Interviewer: The target is a YHS domain-containing (seleno)protein from an uncultured Ruegeria species, possibly just one domain of it: MFYTANGLAVSGYDAVTYFKIGTPMPGKPDISLMWKGAVWRFASEENRDRFERNPRAFAPQFGGYCAYAMVQGLLSSTDPRAWQIVDGKLYLTHSATIERVWKQNVSQNIREAEGHWPQVLYH

The starting binder is an antibody Fv, with its heavy chain (HC) and light chain (LC) each numbered sequentially: VH: EVQLVQSGRGLVRPGGSLRLSCAASGFTFSKYLMSWVRQGPGMGLEWVSTISRSGGRSYYVDSVKGRFTISRDNSKDTLFLHMTSLRAEDTAVYYCAKFTVDYLSRSFSASWGQGTLVTVSS VL: DIVMTQSPSTLSASVGDRVTITCRASQSDDGLDAWYQQKPGKAPKLLMYKGNILQTGVPSRFSGSGSGTEFTLTISSLQTDDFATYYCQKFLFTFYTFGPGTKVEIK

Predicted complex (target, then binder):
């Protein structure tokens, strides 16, 4: 189950660009696909093809909910511009402020957040 | 009914130590974050500390880091604040608080203890 | 970090007056906001959250508006029970920031 804004995963940003070029980019409405109940948009046809071949390689951890809120066992929205890749995995956070706090203790934060995911969806 | 019942007042000299307690009832204590908030004489409210559900993660205002330790005993539904190296500016009424937030539905509730006066004086 | 201010810091008013208290945050982070009433010797009492969602038992003369960086508490016709100190709060996850307070005193 993915966090969506108006049905869009990652608020309509291209999940591949975080890995490919290290920057968040808005996806185009006409370059999209449906996966696991969400619409995923991409900046290029190439990126859509890459995602389609292996969606799990690019999908954000914790369903795209805020990784820092997940440390507390909470579900919260994310800002696609507040992101970090750690060991090949994409994490999104609520805001630039929360991104800074998340980065202070990343390994422990990931471990604790994993203890809540995905059970937090059923509370 | 949520109830938070705090320990009585404390009088301590500068440099001394004190441990506050807060007994919780009316909810499943282990499922909620818990906090301490203080209020100096004639002053506003200041958040002091928050502890995770399991007690594995704790957060503090900068002025108390290294001196105060928040803890919880989930088998006894009790929250604690262990204060050391106390200073005159730590004189305050200390409240335990339960802030319950759902950030997706954007709902909130707050429950407060009755407060414990801590006086740090020569 | 979110810095909170409140205005006015002290307000003198009479029964029946309309009073407005303003809280300003240094940044908008889509967290939650709340207002509390506190009387001497008592714990704070939550009045409302999310701008204008009143707690059970809070009279309808209390209202709120705004969000983000500026939000207000209004008492449409001040009653004797309303002389107290009012605090705003912003909170996001583990961050709980209170405004400095507004004391509403009898004129």
């Amino acid at each position: 189950m993915f966090y969506t804004a108006n049905g869009l995963a990652v608020s309509g940003y291209d999940a591949v660009t975080y890995f490919k070029i290290g920057t968040p980019m808005p996806g185009k409405p006409d370059i999209s696909l449906m996966w696991k109940g969400a619409v995923w948009r991409f900046a290029s046809e190439e990126n859509r093809d890459r995602f389609e071949r292996n969606p799990r390689a690019f999908a954000p951890q914790f369903g795209g909910y805020c990784a820092y809120a997940m440390v507390q066992g909470l579900l919260s929205s994310t800002d696609p511009r507040a992101w970090q890749i750690v060991d090949g995995k994409l994490y999104l956070t609520h805001s630039a402020t929360i991104e800074r706090v998340w980065k202070q203790n990343v390994s422990q934060n990931i471990r604790e957040a994993e203890g809540h995911w995905p059970q937090v969806l059923y509370h | 009914e949520v109830q938070l019942v705090q320990s009585g007042r404390g009088l301590v000299r500068p440099g001394g130590s004190l441990r506050l307690s807060c007994a919780a009832s009316g909810f499943t204590f282990s499922k909620y974050l818990m906090s301490w908030v203080r209020q100096g004489p004639g002053m506003g409210l200041e958040w002091v500390s928050t502890i995770s559900r399991s007690g594995g993660r704790s957060y503090y205002v900068d002025s108390v880091k290294g001196r105060f330790t928040i803890s919880r005993d989930n088998s006894k539904d009790t929250l604690f604040l262990h204060m050391t190296s106390l200073r005159a500016e730590d004189t305050a009424v200390y409240y335990c608080a339960k802030f319950t937030v759902d950030y997706l539905s954007r709902s909130f509730s707050a429950s407060w203890g009755q407060g414990t006066l801590v006086t740090v004086s020569s | 970090d979110i810095v909170m201010t409140q205005s006015p810091s002290t307000l003198s008013a009479s029964v029946g007056d309309r009073v407005t208290i303003t809280c300003r945050a240094s940044q908008s982070d889509d967290g939650l906001d709340a207002w509390y009433q506190q009387k001497p010797g008592k714990a704070p009492k939550l009045l409302m959250y999310k701008g204008n969602i009143l707690q059970t038992g809070v009279p309808s003369r209390f209202s709120g508006s705004g969000s983000g960086t500026e939000f207000t508490l209004t008492i449409s016709s001040l009653q004797t029970d309303d002389f107290a100190t009012y605090y705003c709060q912003k909170f996001l996850f583990t961050f709980y920031t209170f405004g400095p307070g507004t004391k509403v005193e009898i004129k």

How does it sit?

Designer: Every structure and outcome here is computed, and none is measured. On the LC, CDR-L3 lays Leu92, Phe93 and Phe95 against a largely hydrophobic target patch that includes Tyr68, Ala69, His94, Ile98 and Val101, while LC Thr94 hydrogen-bonds to target Tyr68. On the HC, Tyr103 and Leu104 of CDR-H3 cover the target loop from Leu74 to Ser76. CDR-H2 adds polar contacts: Arg53 to the target's Gly73 backbone, Tyr59 to its Gln72, and Arg57 to its Asn109 and Glu112.

Interviewer: That is our first template. Will the target be bound less tightly after mutating HC arginine 53 to methionine and LC aspartate 30 to glutamine?

Designer: No, more tightly, by prediction, so this becomes the template. HC Met53 gives up the arginine's hydrogen bond and only brushes target Gln72, Gly73 and Leu74. In CDR-L1, where Asp30 grazes target His94, Gln30 rests against it and forms a backbone hydrogen bond. That closer fit may help, but the mutations arrive together, so neither can claim the gain.

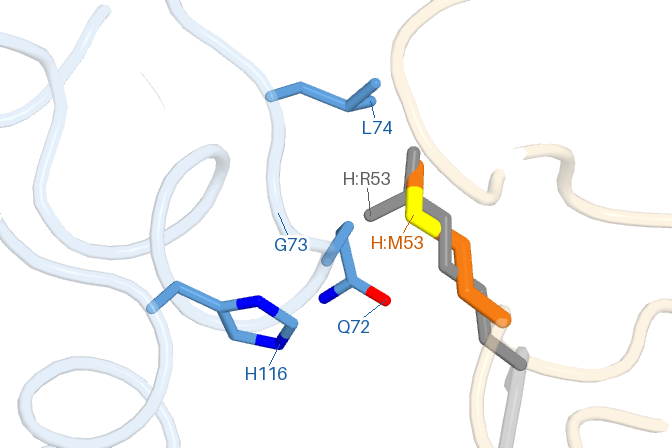
HC arginine 53 to methionine near target Gln72, Gly73 and Leu74, with the old side chain gray, the new one orange and target residues blue. Throughout, dashed lines are the polar contacts of just the one model drawn; the text follows the consensus of the predictions, so the two can differ.

Interviewer: Would LC aspartate 29 to glutamine make the binder better?

Designer: Probably not; it looks unchanged, and the template stays. LC Asp29 only skims target His94 and Ser95, and Gln29 finds no lasting partner. LC Thr94 settles against target Tyr68, with no evident benefit.

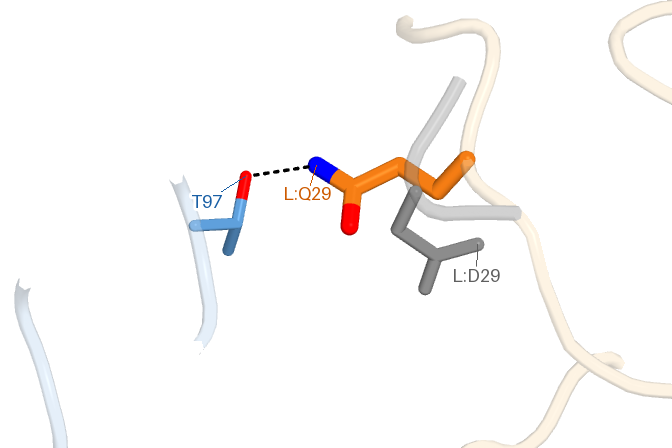
LC aspartate 29 to glutamine, with target Thr97.

Interviewer: Would you expect HC tyrosine 59 to serine, with LC phenylalanine 95 to isoleucine, to help this binder engage the target?

Designer: No, the pair should hinder engagement, so we drop it. HC Tyr59 hydrogen-bonds to target Gln72, and LC Phe95 lies against target Tyr68, Ile98 and Val101. Neither replacement keeps a steady contact. Both probably lack the reach of the rings, though I can't divide the loss between them.

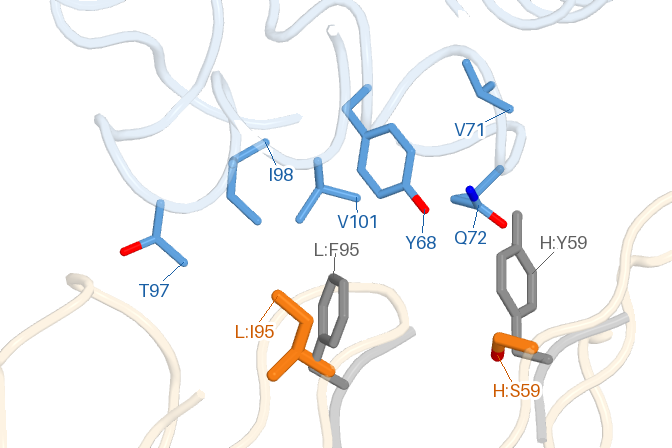
HC tyrosine 59 to serine and LC phenylalanine 95 to isoleucine, with target Tyr68, Gln72, Ile98 and Val101.

Interviewer: Will the target be bound less tightly after HC arginine 57 to aspartate?

Designer: Yes, the prediction is less tightly, and we keep the arginine. It makes a salt bridge with target Glu112 and a hydrogen bond to Asn109. HC Asp57 finds a hydrogen bond to target Gln108, but puts a negative charge beside Glu112. Trading attraction for repulsion is the likely cost.

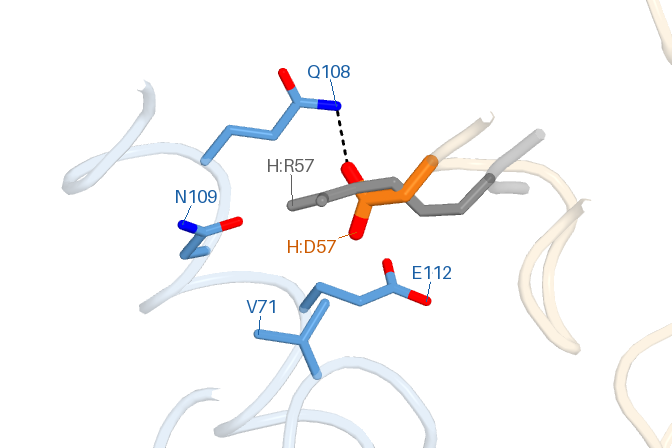
HC arginine 57 to aspartate, with target Gln108, Asn109 and Glu112.

Interviewer: Would HC tyrosine 103 to tryptophan, with LC leucine 92 to serine, make the binder better?

Designer: Probably not; it looks about level, so the template stands. HC Trp103 keeps target Ser76 but leaves Leu74, which HC Leu33 and Met53 now cover. LC Ser92 retains only a faint touch on target Ile98, where the leucine meets both Ile98 and His94. LC Thr94 and Phe95 lose contacts too, so gains and losses may be cancelling.

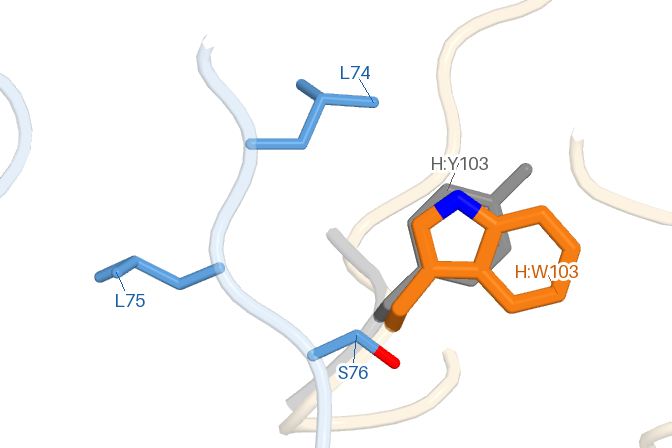
HC tyrosine 103 to tryptophan, with target Leu74, Leu75 and Ser76.

Interviewer: Would you expect LC threonine 94 to valine to help engagement?

Designer: Yes, it should help, and it joins the template. Valine has nearly the shape of threonine, with a methyl in place of the hydroxyl. It loses the hydrogen bond to target Tyr68 but still rests on Gln72. Elsewhere, HC Arg57 picks up target Val71, and LC Phe93 slips off Tyr68. My inference is that the hydroxyl's bond doesn't repay the cost of taking it out of water.

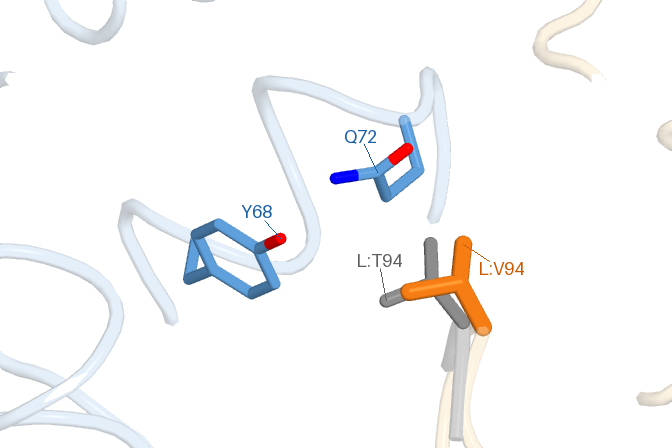
LC threonine 94 to valine, with target Tyr68 and Gln72.

Interviewer: Will the target be bound less tightly after HC methionine 53 to asparagine?

Designer: Yes, far less tightly in the prediction, so methionine stays. In this template HC Met53 lies against target Gly73, whereas Asn53 merely grazes target Gln72 and His116. Arginine and methionine can both reach that glycine, which suggests the position needs a long, flexible side chain.

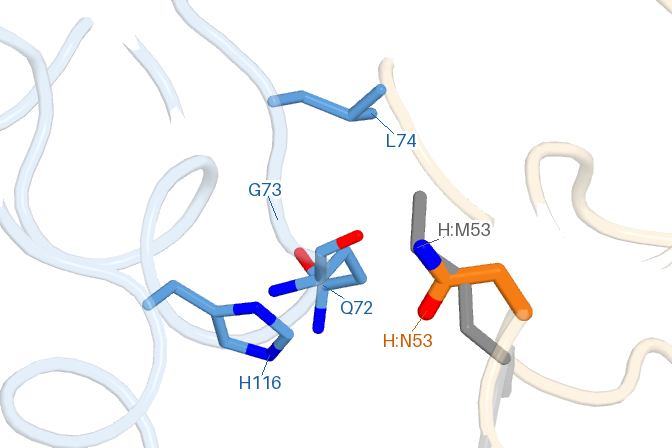
HC methionine 53 to asparagine, with target Gln72, Gly73, Leu74 and His116.

Interviewer: Would LC aspartate 29 to serine make the binder better?

Designer: Probably not; it looks unchanged, and we keep the template. Like glutamine, serine gives up the faint contacts with target His94 and Ser95, so this position seems to matter little. LC Gln30 loses its backbone bond to target His94, and LC Phe95 its contact with Ile98, without apparent cost.

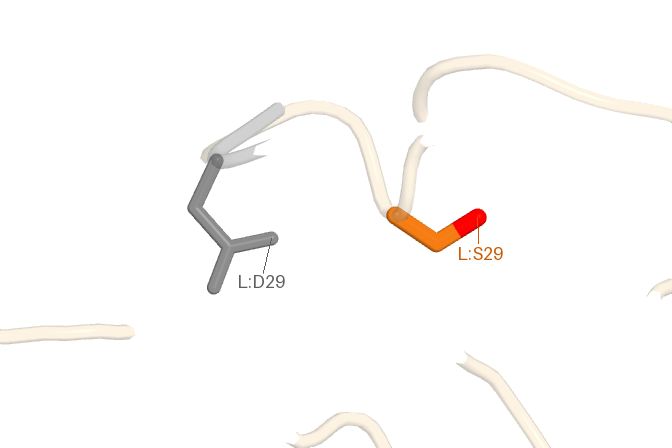
LC aspartate 29 to serine, with the old binder laid onto the new pose and no target residue near enough to draw.

Interviewer: Would you expect HC leucine 33 to arginine, with HC tyrosine 59 to methionine, to help engagement?

Designer: No, they should hinder it severely, and neither is kept. HC Leu33, in CDR-H1, lightly touches target Gln72 and Leu74, and Arg33 presses on Leu74. HC Tyr59, which in this template hydrogen-bonds to target Tyr68, gives way to a methionine with no stable contact. LC Phe95 also loses Tyr68. A charge against a leucine could be at fault, as could the missing tyrosine.

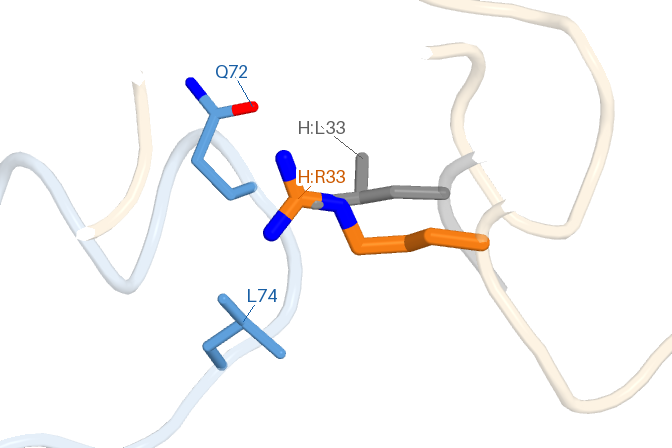
HC leucine 33 to arginine, with target Gln72 and Leu74.

Interviewer: Will the target be bound less tightly after HC lysine 31 to arginine?

Designer: No, about equally tightly as modelled, so the template is unchanged. Both side chains are long and positive, and both just skim target His123 at the edge of the site.

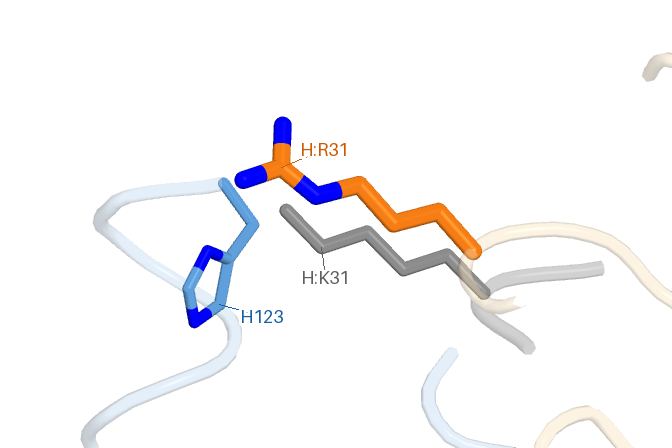
HC lysine 31 to arginine, with target His123.

Interviewer: Would LC leucine 92 to phenylalanine make the binder better?

Designer: Probably not; it looks much worse, and leucine stays. LC Leu92 fits against target His94 and Ile98, but the phenylalanine keeps only Ile98. LC Gln30 also loses its bond to target His94, and LC Phe95 comes away from Tyr68 and Ile98. Since the variant carrying the smaller serine holds level, I suspect the ring is too bulky and displaces its neighbours.

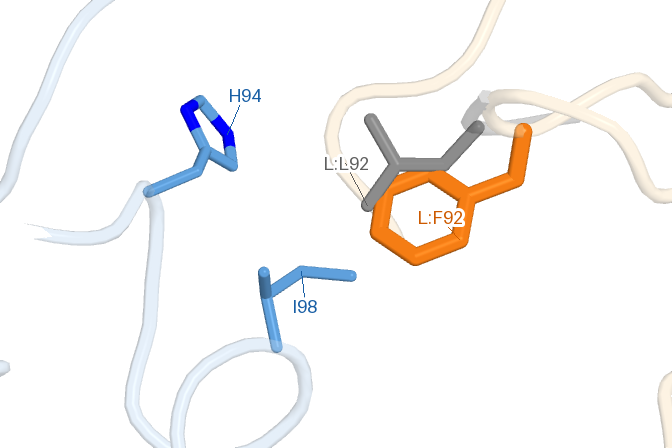
LC leucine 92 to phenylalanine, with target His94 and Ile98.

Interviewer: Would you expect HC leucine 33 to histidine, with HC tyrosine 59 to phenylalanine, to help engagement?

Designer: No, they should hinder it greatly, so the template stands. HC His33 leans on target Gln72, which the leucine only brushes. HC Phe59, lacking the hydroxyl, loses the hydrogen bond to target Tyr68 and is left in loose contact with Tyr68 and Gln72. LC Phe95 loses target Ile98. Every variant that replaces HC Tyr59 does worse, which hints that its hydroxyl matters, but each carries a second mutation.

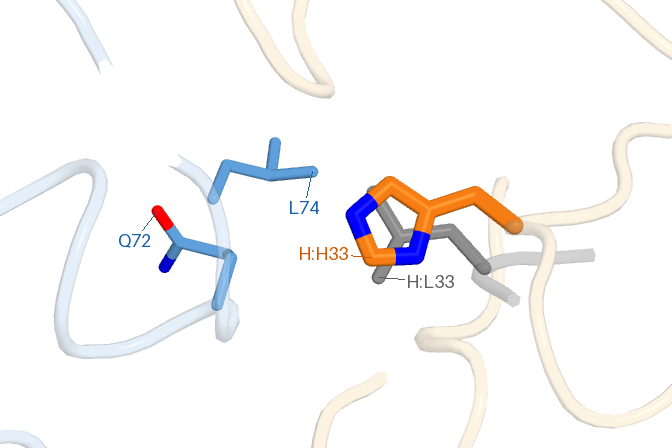
HC leucine 33 to histidine, with target Gln72 and Leu74.

Interviewer: Will the target be bound less tightly after HC arginine 106 to phenylalanine?

Designer: No, it is predicted to be bound more tightly, and this becomes the template. The contacts don't explain it. Neither side chain at this CDR-H3 position steadily touches the target, and LC Gln30 even loses its backbone bond to target His94. An effect on the loop's shape is possible, but that is a guess.

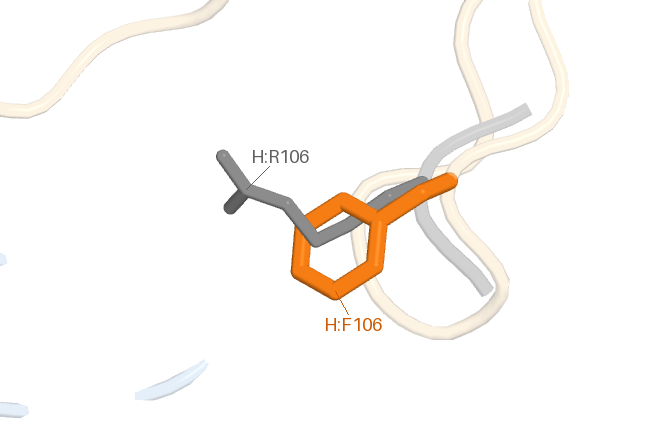
HC arginine 106 to phenylalanine, with no target residue near enough to draw.

Interviewer: Would HC arginine 57 to tyrosine make the binder better?

Designer: Probably not; it looks worse, so arginine remains. HC Tyr57 keeps the contacts with target Val71, Asn109 and Glu112, leans on Gln108, and adds hydrogen bonds to the backbone of Gln108 and Asn109. What it cannot make is the salt bridge to Glu112. Taken with the aspartate result, that suggests the positive charge is worth more than extra neutral contacts.

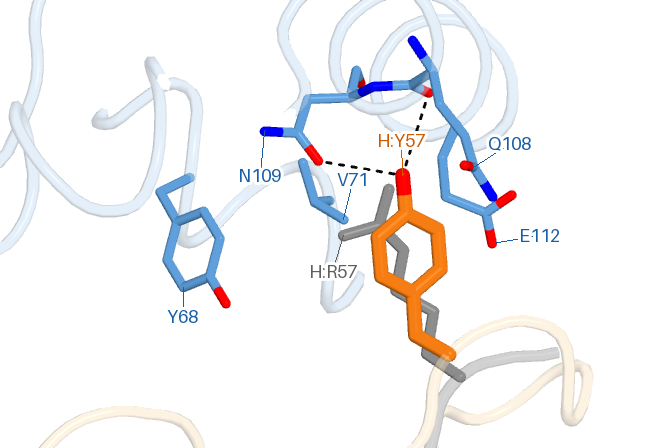
HC arginine 57 to tyrosine, with target Val71, Gln108, Asn109 and Glu112.

Interviewer: Would you expect LC phenylalanine 93 to asparagine to help engagement?

Designer: No, it should hinder it badly, and we discard it. LC Phe93 nestles among target Cys66, Ala69, Leu74, Ser76, His94 and Ile98. With asparagine, the binder has no reliably predicted placement, so I can't describe new contacts. A small polar side chain presumably cannot fill that largely hydrophobic pocket.

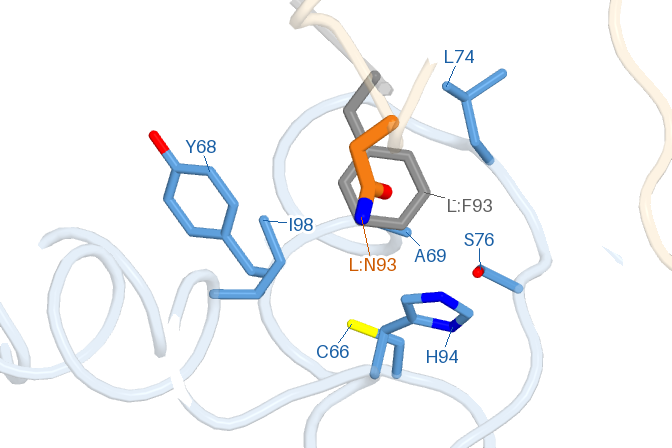
LC phenylalanine 93 to asparagine, with target Cys66, Ala69, Leu74, Ser76, His94 and Ile98.

Interviewer: Will the target be bound less tightly after LC phenylalanine 93 to aspartate and LC phenylalanine 95 to tyrosine?

Designer: Yes, far less tightly by prediction, and the template stays. Again the binder's position is uncertain. Aspartate would bring a charge into the pocket that LC Phe93 fills, and tyrosine would add a hydroxyl where LC Phe95 meets target Tyr68, Ile98 and Val101. The asparagine result makes position 93 the likelier cause, but the tyrosine's own effect is unknown.

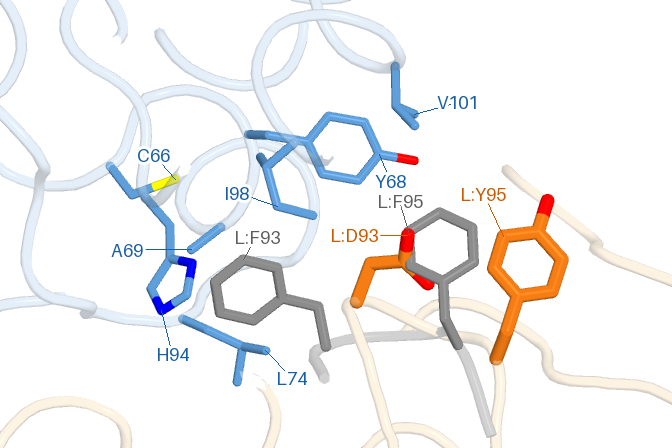
LC phenylalanine 93 to aspartate and phenylalanine 95 to tyrosine, laid onto the template's pose, with target Cys66, Tyr68, Ala69, Ile98 and Val101.

Interviewer: Which design comes out best overall?

Designer: The template carrying HC Met53 and Phe106 with LC Gln30 and Val94. It is predicted to be far better than the start, with a confidently modelled interface: VH: EVQLVQSGRGLVRPGGSLRLSCAASGFTFSKYLMSWVRQGPGMGLEWVSTISMSGGRSYYVDSVKGRFTISRDNSKDTLFLHMTSLRAEDTAVYYCAKFTVDYLSFSFSASWGQGTLVTVSS VL: DIVMTQSPSTLSASVGDRVTITCRASQSDQGLDAWYQQKPGKAPKLLMYKGNILQTGVPSRFSGSGSGTEFTLTISSLQTDDFATYYCQKFLFVFYTFGPGTKVEIK

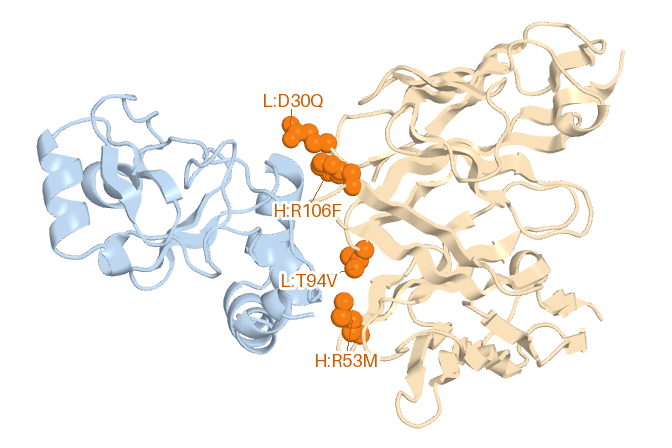
The whole final complex, with the target pale blue, the binder pale orange and the side chains that differ from the start as orange spheres.

Interviewer: So what does this target want from a binder?

Designer: The predictions favor a hydrophobic CDR-L3. That means phenylalanine at LC 93 in the pocket around target Ala69 and Ile98, and valine over threonine at LC 94 beside target Gln72. LC Leu92 covers target His94 and Ile98, and LC Phe95 seems worth keeping against target Tyr68, Ile98 and Val101.

On the HC, they favor a positive arginine at 57 facing target Glu112, a long methionine at 53 over target Gly73, and probably tyrosine at 59, within bonding reach of target Gln72 or Tyr68. HC Tyr103 and Leu104 cover the target's Leu74 to Ser76 loop, and phenylalanine is preferred at HC 106 for reasons that remain unclear. LC 29 and HC 31 appear tolerant of the changes tried.

They argue against small polar or charged residues at LC 93, a bulky ring at LC 92, a short polar side chain at HC 53, and giving up the positive charge at HC 57, even in exchange for more hydrogen bonds.